The site on this ArsR-family DNA-binding transcriptional regulator from Rhodobacterales poses a mixed chemical problem. Its mostly helical surface sets aliphatic side chains among hydroxyls, an amide and charges of both signs, so a binder has to cover greasy patches without stranding polar groups away from water. The binder here is a nanobody. None of these designs has been made or assayed, and every structure and binding effect is a prediction.

Target sequence: MTTRIDTAPEDTETDAVFAALAHTSRRRMLDHVRDTPGITVGALAAKFDTSRITVLNHLSVLTDAGLILSEKDGRTRKLFLNAAPMHAIQRRWIDAYGAYWAEQTLTLKDLAEAAFYSSNKDQTS

Starting nanobody: QVQLVESGGGLVQAGGSLRLSCAASGSDYRIKIFGWYRQAPGKQRELVAAINKYGFTDYADSVKGRFTLSRDNAKNTVYLQMNSLKPEDTAVYYCNVDMDEQYWGQGTQVTVSS

Numbering runs sequentially along each chain, with no antibody scheme. At the start, most contacts come from the nanobody's CDR2, joined by Ile33 of CDR1 and framework residues Leu47 and Thr68. Each variant is built on the best design so far, the incumbent, and judged against it.

## Ala50Leu

With Ala50Leu in CDR2, computed binding goes down, and the starting design stays. The alanine only grazes the target's Ile53 and Leu56. Leucine may be too bulky for that space, but the variant has no reliable pose in which to check this.

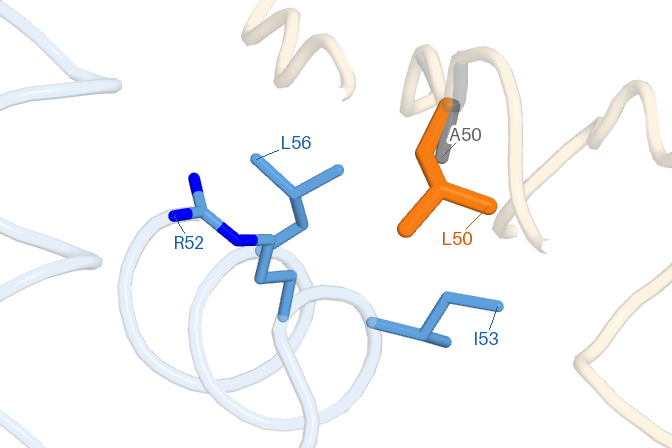
Ala50Leu overlaid on the earlier design's pose, with the old side chain gray, the new one orange, and target Arg52, Ile53 and Leu56 blue. Here and below, any dashes link polar atoms that lie close in one sampled model; a bond that most other predictions lack is treated as absent in the text.

## Gly55Asp

Gly55Asp in CDR2 comes out ahead in the prediction and becomes the incumbent. Glycine and aspartate alike make only marginal contact with target Arg77. A carboxylate near that positive charge is plausibly favorable, although this model shows no salt bridge.

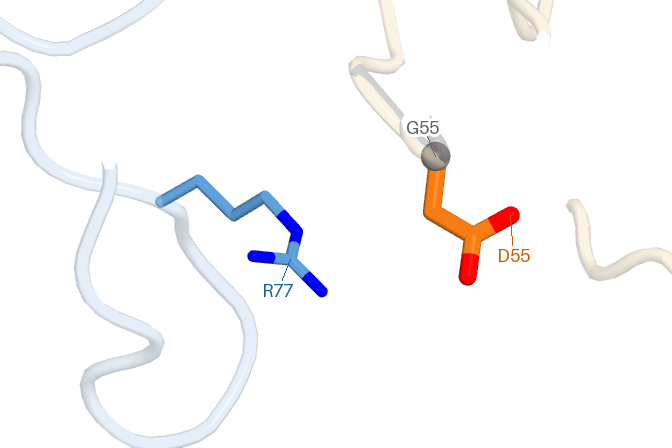
Gly55Asp beside target Arg77.

## Phe56Met and Asp98Gln

Predicted affinity is higher with Phe56Met in CDR2 and Asp98Gln in CDR3, and both are carried forward. Methionine keeps the ring's hydrophobic contacts with target Val41, Leu59 and Leu79, while giving up Ser70 and Arg77. Binder residue 98 stays at the fringe of target Ile53 and Asn57, and the binder's Lys64 now lies near the like-charged target Arg52. A flexible side chain may fit the aliphatic patch better, but either replacement could account for the gain.

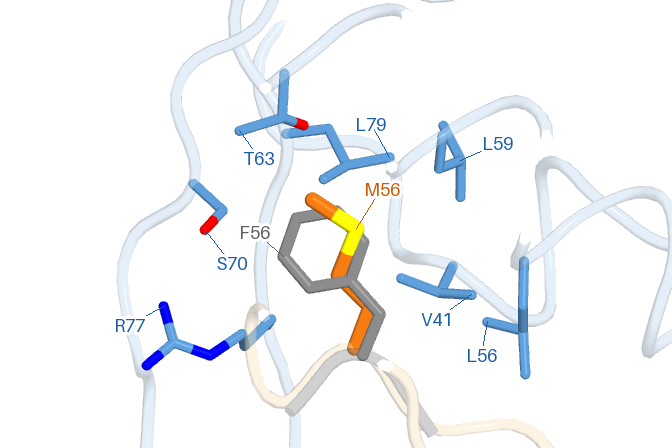
Phe56Met among target residues including Val41, Leu59, Ser70, Arg77 and Leu79.

## Asn52Tyr

Asn52Tyr in CDR2 is predicted to be very harmful and is dropped. The asparagine hydrogen-bonds to target Ser60 and to the backbone of target Leu56. The variant cannot be placed with confidence, perhaps because a ring does not fit where a small amide reaches the helix backbone.

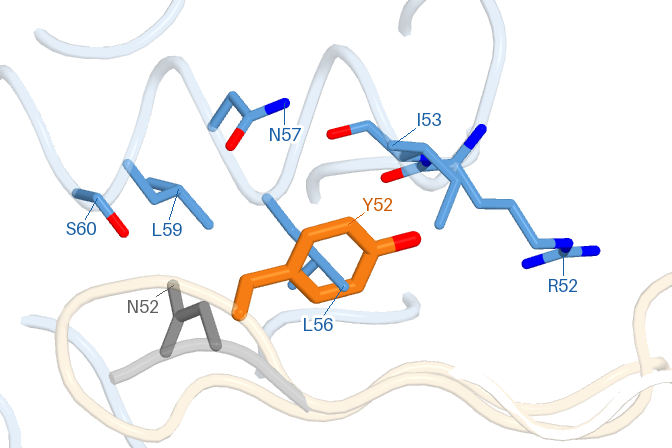
Asn52Tyr superimposed on the earlier pose, near target Leu56, Asn57, Leu59 and Ser60.

## Ile33Met and Tyr59Glu

Together, Ile33Met in CDR1 and Tyr59Glu in CDR2 leave computed binding about level, so the incumbent stands. Methionine rests against target Ile53, Leu56 and Asn57, as isoleucine does, and binder residue 59 only skims target Arg52 in either form. The similar contacts fit the similar result.

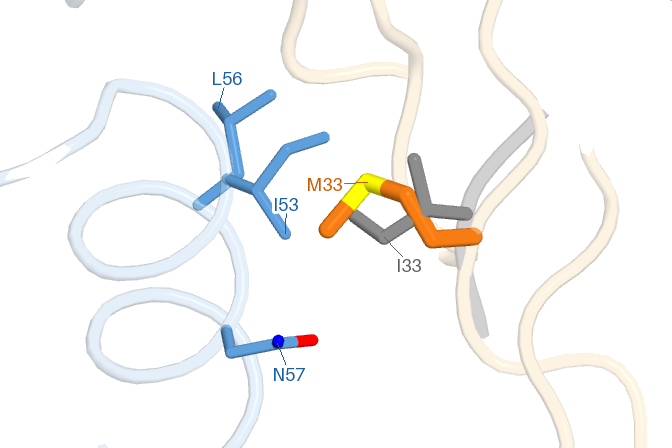
Ile33Met with target Ile53, Leu56 and Asn57.

## Ile33Gln and Gln98Trp

The variant carrying Ile33Gln and Gln98Trp falls far behind in the prediction and is set aside. It yields no trustworthy pose. A polar amide may be a poor cover for target Ile53 and Leu56, or tryptophan may crowd a spot where glutamine makes little contact; the effects cannot be separated.

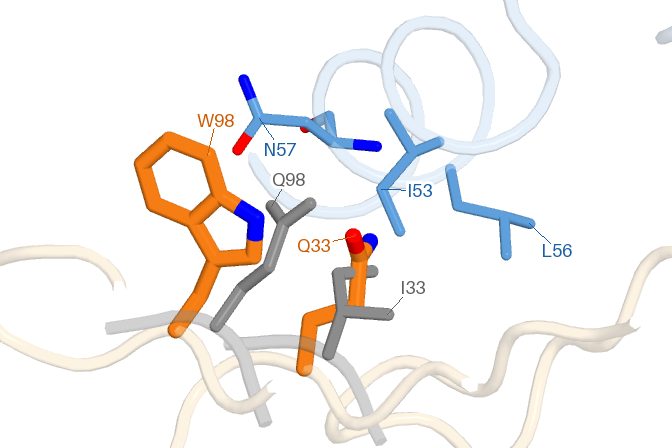
Ile33Gln and Gln98Trp with target Ile53, Leu56 and Asn57.

## Asn52Thr

Asn52Thr sends computed binding sharply down, so asparagine stays. Threonine leans on target Leu56 but makes no hydrogen bond to its backbone or to target Ser60. The binder's Tyr54 also loses touch with that serine, while its Met56 picks up target Thr63. Since even a small polar substitute fares badly, the amide's reach and geometry probably matter.

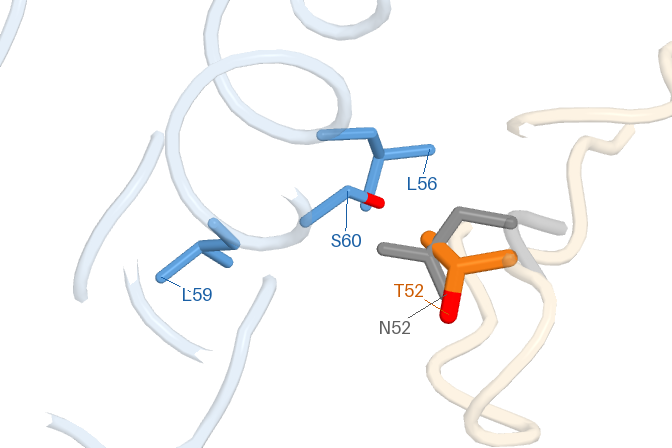
Asn52Thr next to target Leu56, Leu59 and Ser60.

## Asp58Asn

Predicted affinity is much lower with Asp58Asn in CDR2, which is not kept. The salt bridge to target Arg52 becomes a neutral hydrogen bond. New packing against target Leu56 does not compensate, nor does separating binder Lys64 from the arginine. Because the side chains are nearly the same shape, the lost charge is the likely cause.

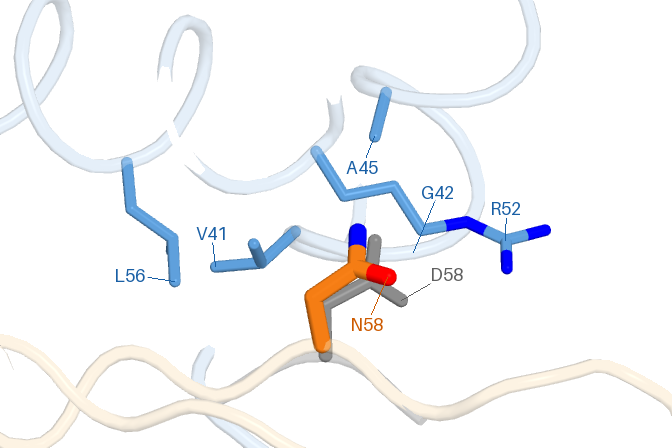
Asp58Asn with target Val41, Gly42, Ala45, Arg52 and Leu56.

## Lys32Arg

Lys32Arg in CDR1 is predicted to be harmless but no real help, and the incumbent holds. Both side chains are long and positive, and neither does more than brush target Asn57.

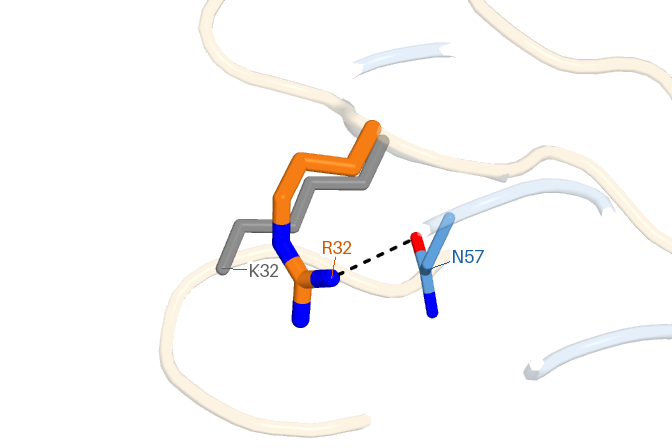
Lys32Arg beside target Asn57.

## Ile33Phe and Asp55Glu

Combining Ile33Phe with Asp55Glu lowers predicted affinity steeply, and neither is retained. Phenylalanine holds on to target Leu56 but loses Ile53 and Asn57, and binder Leu47 comes away from target Arg52. At binder position 55, a backbone hydrogen bond to target Arg77, present in the current incumbent, gives way to a salt bridge. That looks favorable, so the ring is the likelier culprit, though it is never tested alone.

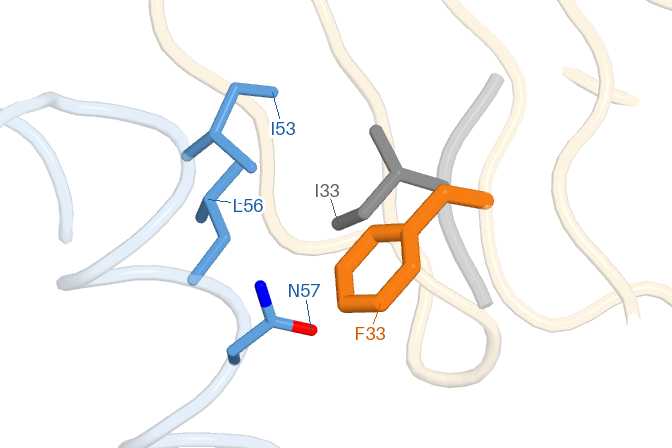
Ile33Phe with target Ile53, Leu56 and Asn57.

## Asp58Gln

Asp58Gln comes out far behind in the prediction, and aspartate remains. Glutamine lies against target Arg52 and Leu56 without a salt bridge, and binder Ile33 loses contact with target Asn57. Two neutral amides of different lengths now fare alike, which strengthens the case for charge.

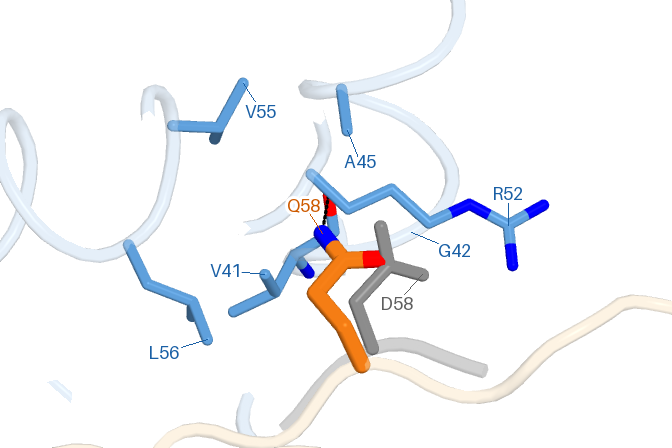
Asp58Gln among target residues including Val41, Arg52, Val55 and Leu56.

## Lys32Asn

Computed binding goes up with Lys32Asn, making this variant the incumbent. Where lysine scarcely meets target Asn57, asparagine hydrogen-bonds to it and to target Ser60. A short amide that can both donate and accept seems to suit this polar face of the helix better than lysine or arginine.

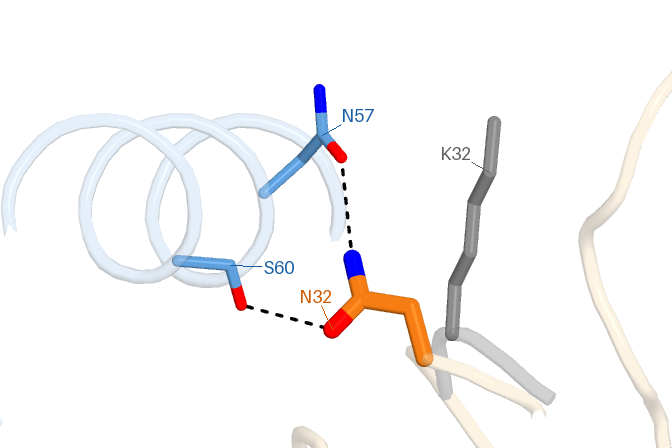
Lys32Asn with target Asn57 and Ser60.

## Tyr54Gly and Tyr59His

The CDR2 pair Tyr54Gly and Tyr59His is predicted to be severely harmful and is discarded. In the incumbent, Tyr54 lies across target Ser60, Thr63 and Asp64, hydrogen-bonds to that aspartate, and has a backbone hydrogen bond with target Arg77. Glycine keeps only a faint contact with the arginine, although binder Asp55 gains a backbone bond to it. Histidine lacks the backbone bond that Tyr59 now makes with target Arg52. Removing the ring at 54 is the most visible loss, but both replacements may contribute.

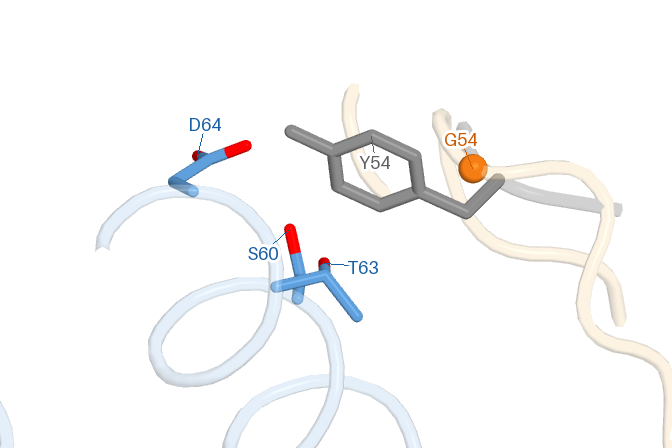
Tyr54Gly with target Ser60, Thr63 and Asp64.

## Tyr54Leu and Tyr59Pro

With Tyr54Leu and Tyr59Pro, computed binding drops a long way, leaving the incumbent in place. Leucine still covers target Ser60 and Thr63 but loses Asp64 and the backbone bond with Arg77. Proline gives up the backbone bond with target Arg52, while binder Asp58 gains one, and binder Asn52 no longer bonds to target Ser60. Packing alone may be insufficient at 54, though proline could also distort the backbone.

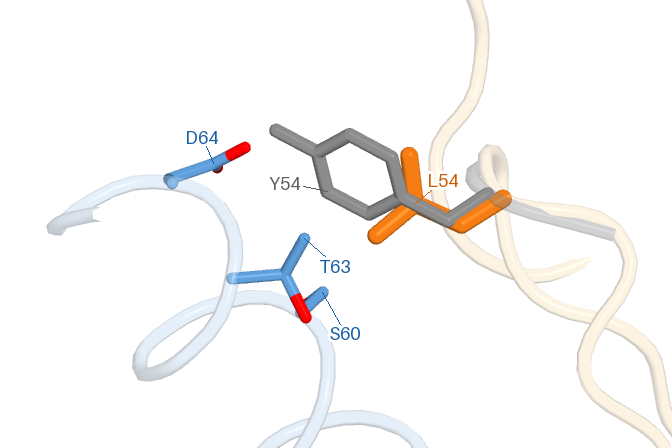
Tyr54Leu beside target Ser60, Thr63 and Asp64.

## Asn52Lys

Asn52Lys gives far lower predicted affinity and is rejected. No dependable pose emerges, but a long cation is unlikely to reproduce the amide's hydrogen bonds to the target's Leu56 backbone and Ser60. Taken with tyrosine and threonine, this suggests a position with narrow geometric demands.

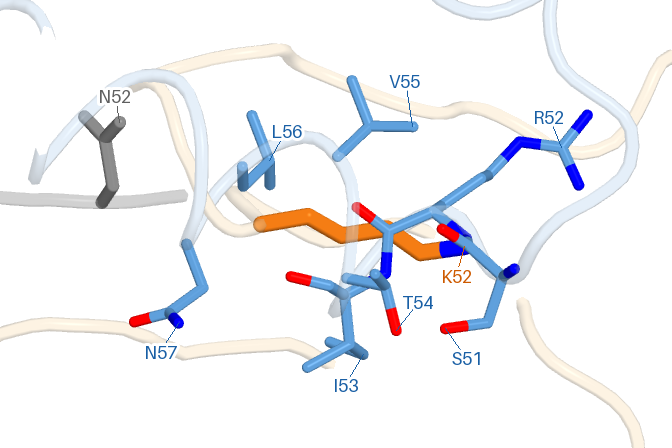
Asn52Lys laid over the earlier pose, alongside target residues Ser51 through Asn57.

## Asp55Trp and Thr57Leu

Asp55Trp with Thr57Leu, both in CDR2, comes out behind in the prediction and is not adopted. In this incumbent, Asp55 sits against target Arg77 and forms a salt bridge with it, whereas tryptophan hardly reaches it. Binder residue 57 stays on the margin of target Val41 and Leu56 and loses a glancing contact with Arg75. The missing salt bridge is a plausible cause, though the leucine may share the blame.

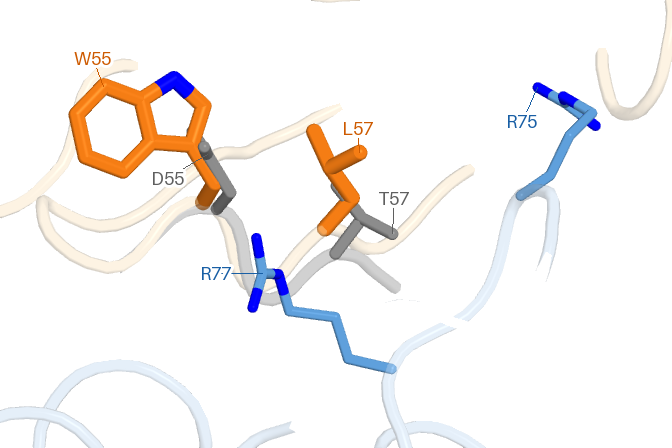
Asp55Trp and Thr57Leu with target Arg75 and Arg77.

## What this target wants

The best design carries Lys32Asn, Gly55Asp, Phe56Met and Asp98Gln. It comes out far ahead of the start in the prediction, with a confidently modelled interface.

Final nanobody: QVQLVESGGGLVQAGGSLRLSCAASGSDYRINIFGWYRQAPGKQRELVAAINKYDMTDYADSVKGRFTLSRDNAKNTVYLQMNSLKPEDTAVYYCNVQMDEQYWGQGTQVTVSS

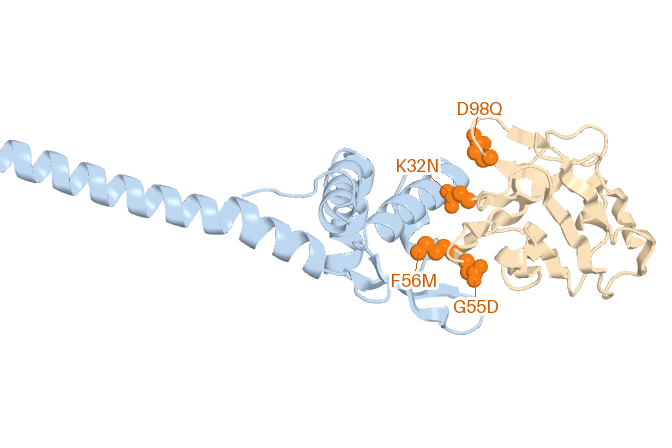
The whole final complex, with the target pale blue, the binder pale orange, and side chains that differ from the start as orange spheres.

The predictions favor an interface carried by CDR2, with closely matched polar groups around moderate hydrophobic packing. Single replacements give the clearest evidence: the binder does best with Asn52 bonding to the target's Leu56 backbone and Ser60, Asp58 pairing with target Arg52, Asp55 near target Arg77, and Asn32 reaching target Asn57 and Ser60.

Paired replacements suggest, less firmly, that the binder should keep Tyr54 over target Ser60, Thr63 and Asp64, and isoleucine or methionine at 33 against target Ile53 and Leu56. Methionine at binder position 56 covers target Val41, Leu59 and Leu79, though its predicted benefit cannot be separated from that of Gln98. The binder's Leu47 packing and its Lys53 salt bridge to target Asp64 are present at start and finish, but neither position is varied.

The predictions argue against neutralizing binder position 58, exchanging the asparagine at 52, or enlarging 50 to leucine. More tentatively, they disfavor stripping the ring from 54, putting tryptophan at 55, and placing a polar or aromatic side chain at 33.